The target is UPF0235 protein GX648_06580, from the TACK group.

Target sequence: MKINETKDGTTISIFVKPNSPKFKIEYDHEDIIVHSTEEPVKGKVNKEIIKEVGKLLGSKVEIISGLTSKQKVLLIINADKTDVEHTLKRAV

Starting nanobody binder, numbered sequentially along the chain: QVQLQESGGGLVQPGGSLRLSCAASGDISSIANMGWYRQSPGKQRELVATILISGKADHVYSVKGRFTISRENAKNAWYLQMNSLKPEDTGVYYCHAITESFTESWGQGTQVTVSS

In silico complex, binder last:
């Protein structure tokens, strides 16, 4: 499952594509793909993901796995799985 | 495009209340999250509260218990009820929306001044 409920909120498993012309989220055969506009240097991609996903979901976001990897797990702090799924499905 | 218009700002004494309103028009069906930000002179714009299209609201710690964000879907509007106002709440308040495609829209801002 790419979106999972935990005691601290909701986790989202994503694959990151950097250097994109615009920030967006899309699905590719059940995968959640996050396109970042930043270069993959000095944590710029991570900062953009935290900021933009946080704005979209109205919640604090942490990267809990994959800080240096294209495959990442985000924690959406104190967010209900249902709210996250509802918002993300509309974004794609 | 989404267009946003704030109203309800003004001058109020410490401990007083104000209710801010934000009306949305344009391509509003794509809005995913709505909110209020504020900016004090010489500082960066900061988040105050958000409300998801699902109805889930969240408030920053400094205003929790004093401010309440809400929305009225029939009017395409959201509100910020501000109670127990303090001088540090002084600033320009901006309503904000972000769409499913990550496009942000901002209002022009409404001044809130909390002073004796």
């Amino acid at each position: 499952m790419k979106i999972n409920e935990t005691k601290d909120g909701t986790t989202i498993s994503i694959f990151v594509k950097p250097n994109s012309p615009k920030f967006k989220i899309e699905y590719d055969h059940e995968d959640i793909i996050v396109h970042s506009t930043e270069e993959p240097v000095k944590g710029k991609v991570n900062k953009e993901i935290i900021k933009e996903v946080g704005k979209l979901l109205g919640s604090k976001v942490e990267i809990i796995s994959g800080l240096t990897s294209k495959q990442k797990v985000l924690l959406i702090i104190n967010a209900d799985k249902t709210d996250v799924e509802h918002t993300l499905k509309r974004a794609v | 495009q989404v267009q946003l218009q704030e109203s309800g700002g003004g001058l109020v004494q410490p401990g007083g209340s104000l209710r801010l309103s934000c009306a949305a028009s344009g391509d509003i069906s794509s809005i995913a999250n709505m909110g209020w930000y504020r900016q004090s002179p010489g500082k960066q714009r900061e988040l105050v509260a958000t409300i998801l299209i699902s109805g889930k609201a969240d408030h920053v710690y400094s205003v929790k218990g004093r401010f309440t964000i809400s929305r009225e879907n029939a009017k395409n509007a959201w509100y910020l009820q501000m109670n127990s106002l303090k001088p540090e709440d002084t600033g320009v308040y901006y309503c904000h929306a972000i769409t499913e495609s990550f496009t942000e829209s901002w209002g022009q801002g409404t001044q809130v001044t909390v002073s004796s």

All structures and changes in binding described here are computational predictions, unconfirmed by measurement.

## Variant 1

What happens when the binder receives N33K in CDR1 and T50H in CDR2?

The pair is predicted to be very harmful. In the parent, N33 hydrogen-bonds to the backbone of target K55, and T50 rests against target G58. The variant has no reliable docked position. Larger side chains may crowd this stretch, though neither substitution can be blamed individually.

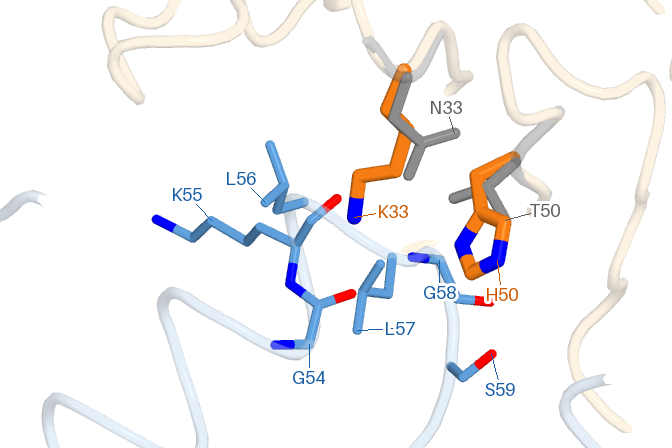
N33K and T50H overlaid on the parent's pose near target K55, L56 and G58, with old side chains gray, new ones orange and target residues blue. Here and below, any dashes link polar atoms that lie close in one sampled model; only those that persist from model to model count as bonds in the text.

## Variant 2

How does the binder fare with T50V plus E104D in CDR3?

Together they are expected to reduce affinity sharply, and no dependable complex emerges. Valine removes a hydroxyl beside target G58, while the shorter aspartate may weaken E104's salt bridge to target K55. Either could matter.

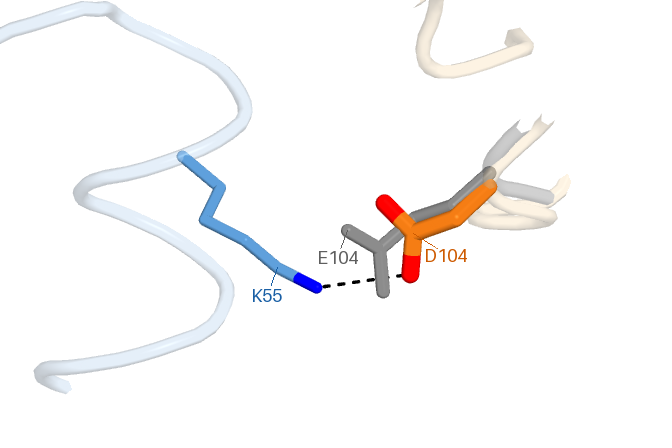
E104D beside target K55.

## Variant 3

What does D58P do in the binder's CDR2?

It is computed to be strongly unfavorable. Binder D58 only grazes target G58, so contacts do not explain why the binding mode becomes uncertain. Proline may distort the binder's backbone.

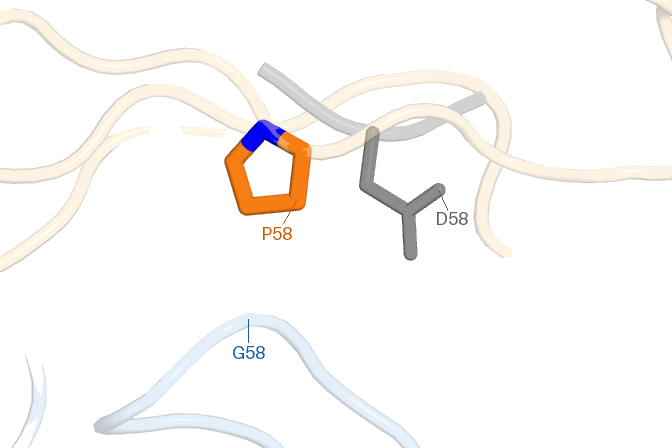
D58P beside target G58.

## Variant 4

What follows from A32V in CDR1?

Affinity is expected to fall steeply. Binder A32 lies just within reach of target L56 and T87, and with valine the model finds no convincing placement. There may be no room for a branched side chain.

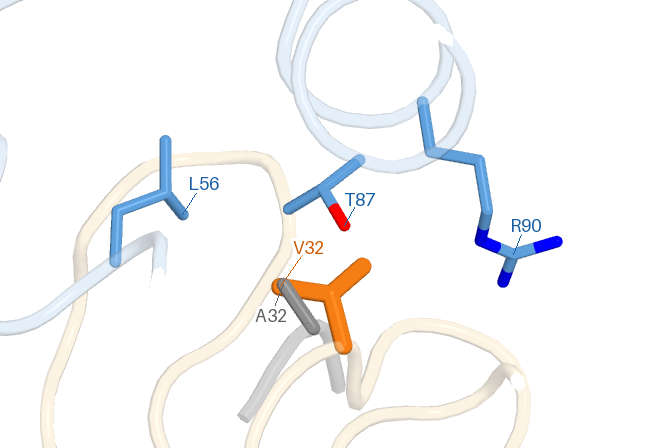
A32V near target L56, T87 and R90.

## Variant 5

How does E100H in CDR3 affect binding?

The substitution is predicted to be helpful, and this variant becomes the parent. E100 lies against target R90 and A91, forming a salt bridge with R90. Histidine gives up that bridge but packs against T87 and R90 and hydrogen-bonds to the T87 backbone. The ring's fit apparently outweighs the lost charge pair, even though binder I31 and I53 also lose their R90 contacts.

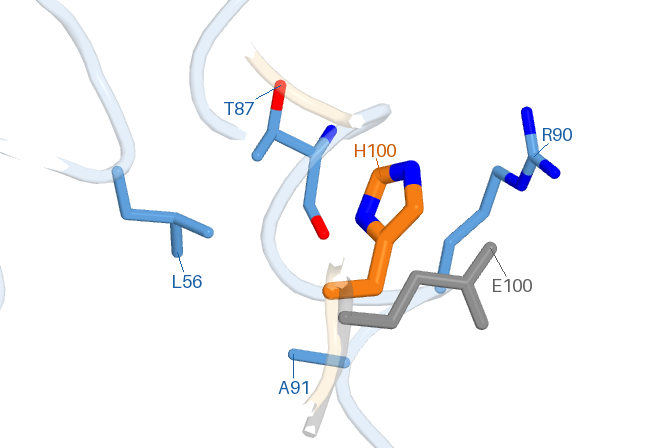
E100H among target L56, T87, R90 and A91.

## Variant 6

What is the effect of F102L in CDR3?

A large drop in affinity is expected. Binder F102 nestles among target F23, K24, I25, E52 and L56, whereas leucine reaches only F23 and L56. Greasiness alone seems insufficient: the broad aromatic ring probably fills this site better.

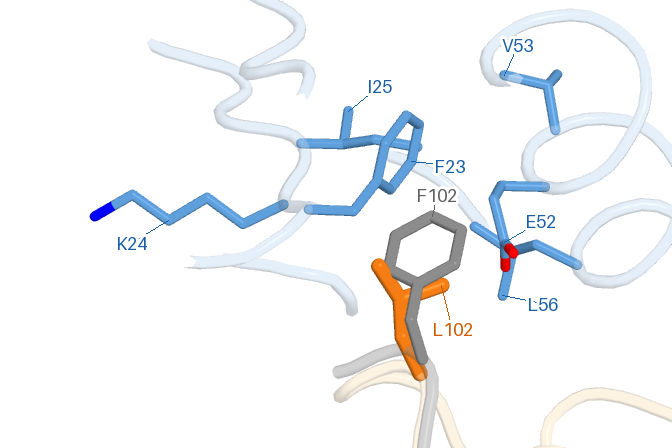
F102L among target F23, K24, I25, E52 and L56.

## Variant 7

And what about F102G?

This is computed to be highly unfavorable. Glycine removes the side chain that sits against target F23, I25 and their neighbors, and no trustworthy pose remains. Along with the leucine result, this suggests that binder F102 is an anchor.

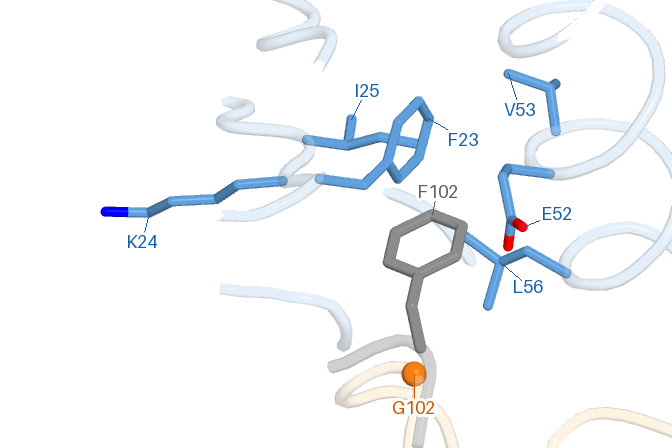
F102G among target F23, K24, I25, E52 and L56.

## Variant 8

What comes of S54R in CDR2?

It is expected to enhance affinity and is carried forward. Serine hydrogen-bonds to target D83, while arginine instead lies along target H86. That packing may compensate for the nearby positive charge of target R90 and for binder K56 losing its hydrogen bond to the target's N78 backbone.

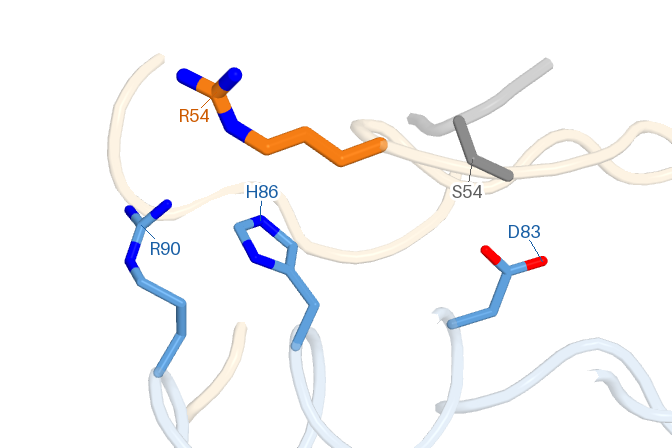
S54R near target D83, H86 and R90.

## Variant 9

How do N33T in CDR1 and I53E in CDR2 perform together?

The combination is computed to be favorable and becomes the new parent. Binder N33 hydrogen-bonds to the backbone of target K55 and L56; threonine keeps the L56 bond. I53 has no stable contact, but glutamate packs against target H86 and R90, with a hydrogen bond to the first and a salt bridge to the second.

Elsewhere, binder T50 gains a hydrogen bond to the target's G58 backbone, and R54 gains packing on target T82 and a salt bridge to D83, while H100 leaves target A91. Better charge matching plausibly helps, but the credit belongs to the pair.

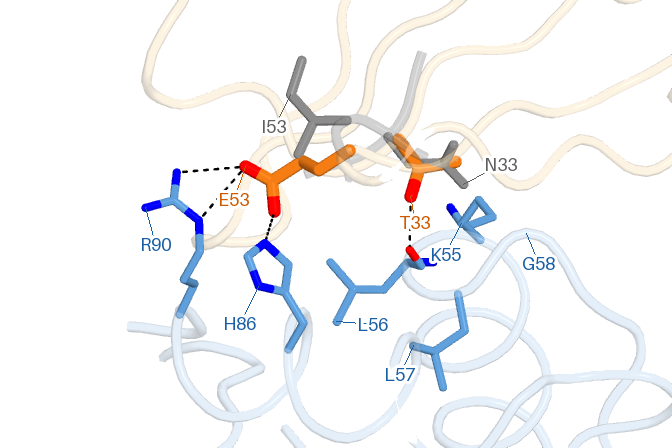
N33T and I53E with target K55, L56, H86 and R90.

## Variant 10

What results from combining T33F with F102L?

The prediction is that they are severely harmful, leaving the docking unresolved. Phenylalanine cannot make T33's side-chain hydrogen bond near target L56, and leucine shrinks the binder's aromatic anchor. F102L already fared badly alone, so the share due to T33F is unknown.

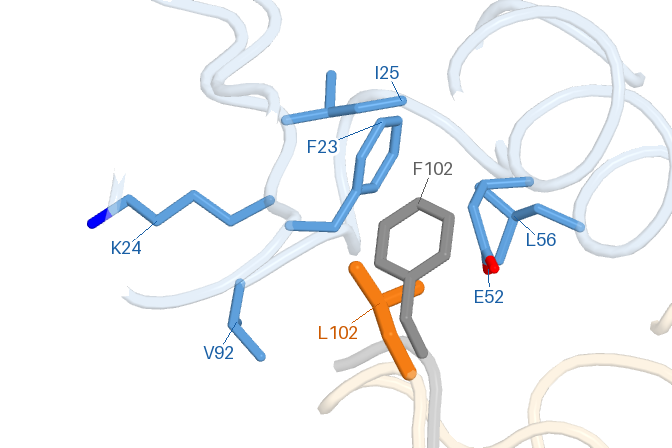
F102L overlaid on the parent's pose near target F23, I25 and L56.

## Variant 11

What does D58Y do in CDR2?

It is predicted to be harmless, with no clear gain, so the parent stays. Like aspartate, tyrosine merely brushes target G58, although binder R54 loses its packing on T82. Tolerance of a large ring suggests that proline's problem here is backbone geometry.

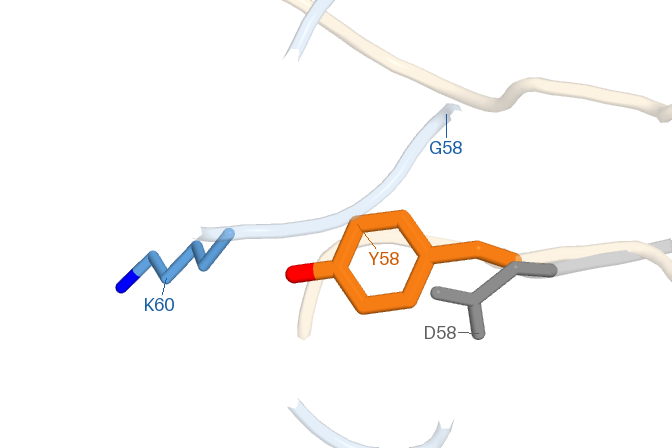
D58Y near target G58 and K60.

## Variant 12

How does S29D in CDR1 compare with the parent?

Affinity is expected to stay about the same, and the substitution is not kept. Both residues hydrogen-bond to target R90 through the binder's backbone, which probably explains why the side chain matters little.

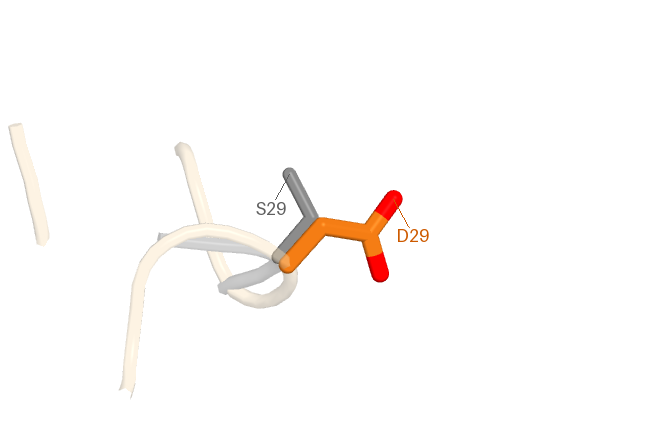
S29D, with no target residue close enough to be drawn.

## Variant 13

What happens with T33S?

It is computed to be unfavorable. Serine retains a hydroxyl yet loses the hydrogen bond to the target's L56 backbone, only skimming K55, L56 and G58. Binder R54 also slips off target T82. Threonine's methyl group may hold the hydroxyl in a useful orientation.

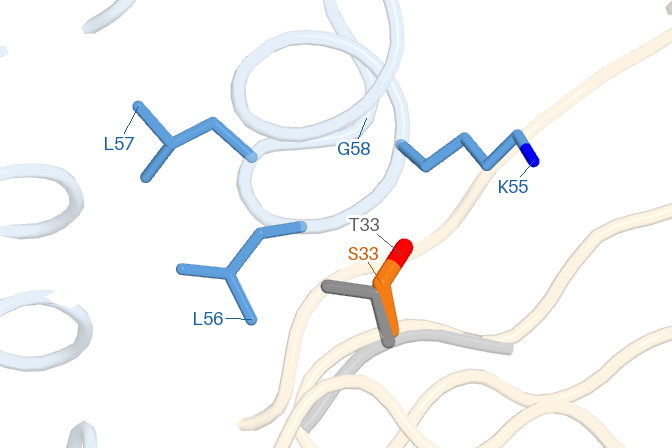
T33S near target K55, L56 and G58.

## Variant 14

What is the outcome of E53D?

The change is computed to be roughly neutral, so the binder keeps E53. Aspartate preserves the hydrogen bond to target H86 and the salt bridge to R90. Packing on both is lost, as is binder R54's contact with T82. The acidic group seems to matter more than its reach.

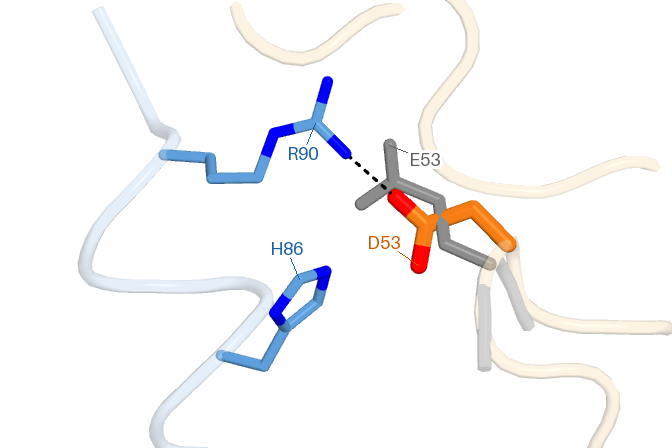
E53D beside target H86 and R90.

## Variant 15

How does the binder respond to T33R with I98E in CDR3?

The two are expected to reduce affinity greatly, and no credible complex is found. Arginine puts a long, charged chain where T33 meets the target's L56 backbone. Glutamate places a charge where I98 packs against target K55 and L56. Crowding or lost nonpolar contact could be responsible.

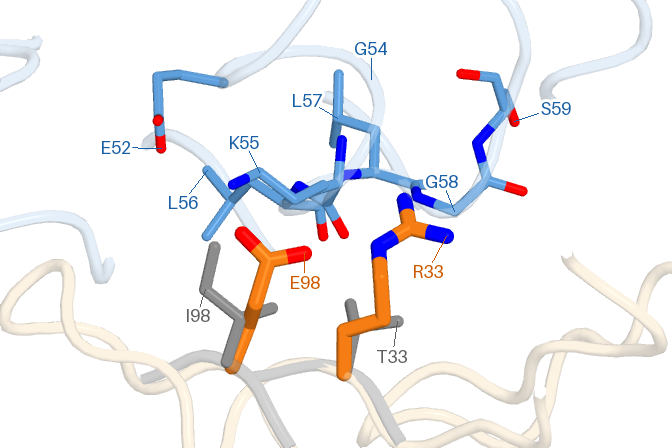
T33R and I98E overlaid on the parent's pose near target K55, L56 and G58.

## Variant 16

What do T50Y and E104K do together?

This pairing is predicted to be very harmful, with no settled binding mode. Tyrosine adds bulk where binder T50 hydrogen-bonds to target G58, and lysine replaces E104's salt bridge to target K55 with potential repulsion. Their effects cannot be separated.

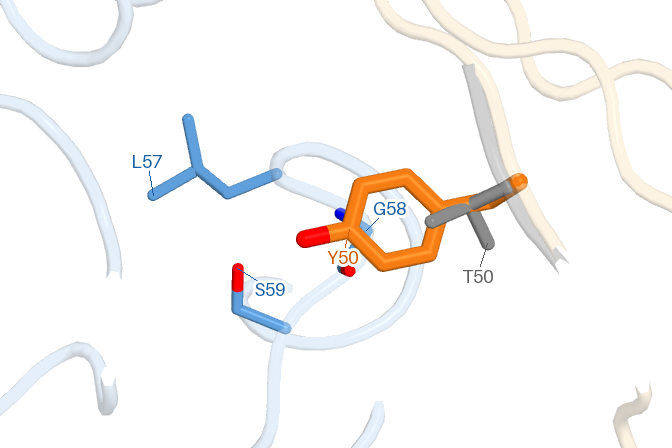
T50Y overlaid on the parent's pose near target L57, G58 and S59.

## Variant 17

What about T50F with L52I, both in CDR2?

Computation rates them strongly unfavorable and cannot place the binder reliably. Phenylalanine lacks the hydroxyl that T50 offers the target's G58 backbone. Isoleucine shifts the branching of L52, which lies against target L57 and D83. Either may spoil a close fit.

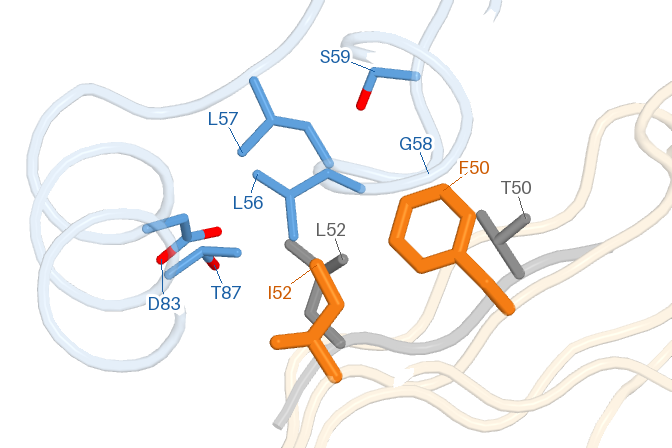
T50F and L52I near target L57, G58 and D83.

## Variant 18

How do T50S and R54E fare?

A large loss of affinity is expected. Binder S50 keeps both the hydrogen bond and the packing at target G58. E54 packs against and hydrogen-bonds to target H86, but loses T82 and faces D83 with a like charge instead of a salt bridge. Binder S29 also loses its bond to R90, and E53 its packing on H86. The charge reversal is the likelier cause, though it is not tested alone.

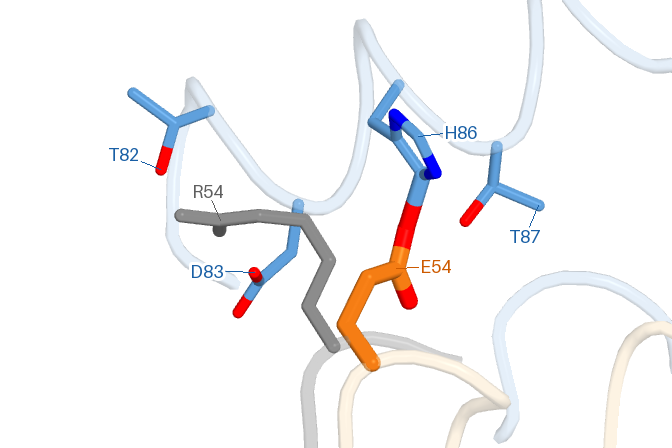
R54E near target T82, D83 and H86.

## Variant 19

What does E104R do in CDR3?

It is predicted to be highly harmful, and the docked position becomes uncertain. Binder E104 sits near the like-charged target E52 but forms a salt bridge with K55. Arginine might suit E52, yet the result suggests that pairing with K55 matters more.

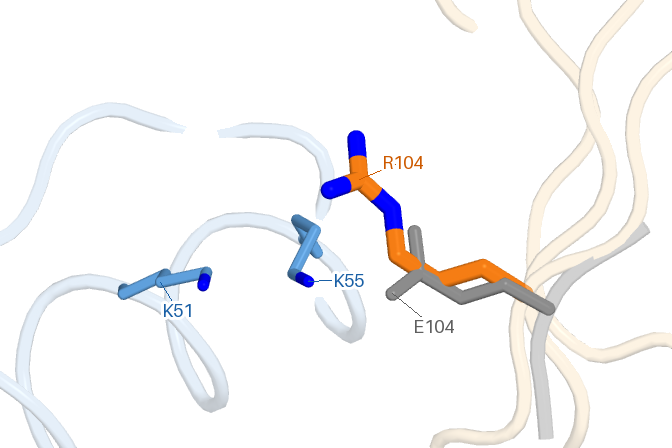
E104R overlaid on the parent's pose near target K51 and K55.

## What the target wants

The best design is variant 9, which carries N33T, I53E, S54R and E100H. It has a confidently modelled interface and is predicted to bind far better than the starting nanobody.

Final sequence: QVQLQESGGGLVQPGGSLRLSCAASGDISSIATMGWYRQSPGKQRELVATILERGKADHVYSVKGRFTISRENAKNAWYLQMNSLKPEDTGVYYCHAITHSFTESWGQGTQVTVSS

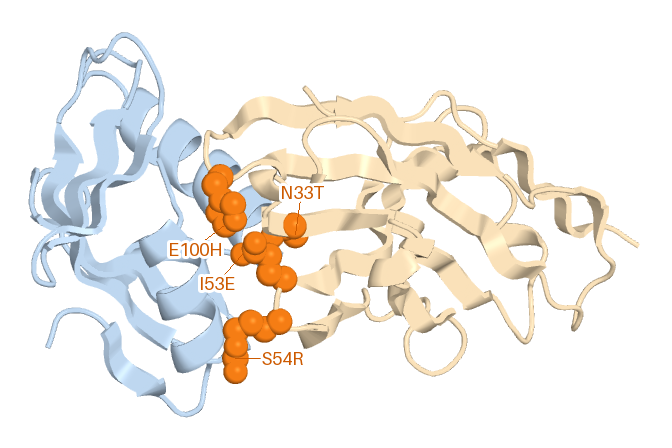
The whole final complex, with the target pale blue, the binder pale orange and side chains that differ from the start as orange spheres.

The predictions favor an aromatic anchor at binder position 102, against target F23, I25 and L56. Along target K55 to G58, they favor compact hydrogen-bonding threonines at 33 and 50, alongside the packing of L52 and I98, although 50, 52 and 98 are never changed alone.

They also favor matched charges: an acid at binder 53 for target H86 and R90, arginine at 54 for D83, and glutamate at 104 for K55. In the final model, binder K56 pairs with target D80, and H100 packs against and hydrogen-bonds to R90, with a backbone bond to V92.

Binder positions 29 and 58 appear more forgiving, apart from proline at 58. The predictions argue against shrinking F102, enlarging A32, serine at 33 and a positive charge at 104. With less certainty, since these come from paired substitutions, they also disfavor bulky residues at 33 or 50 and an acid at 54.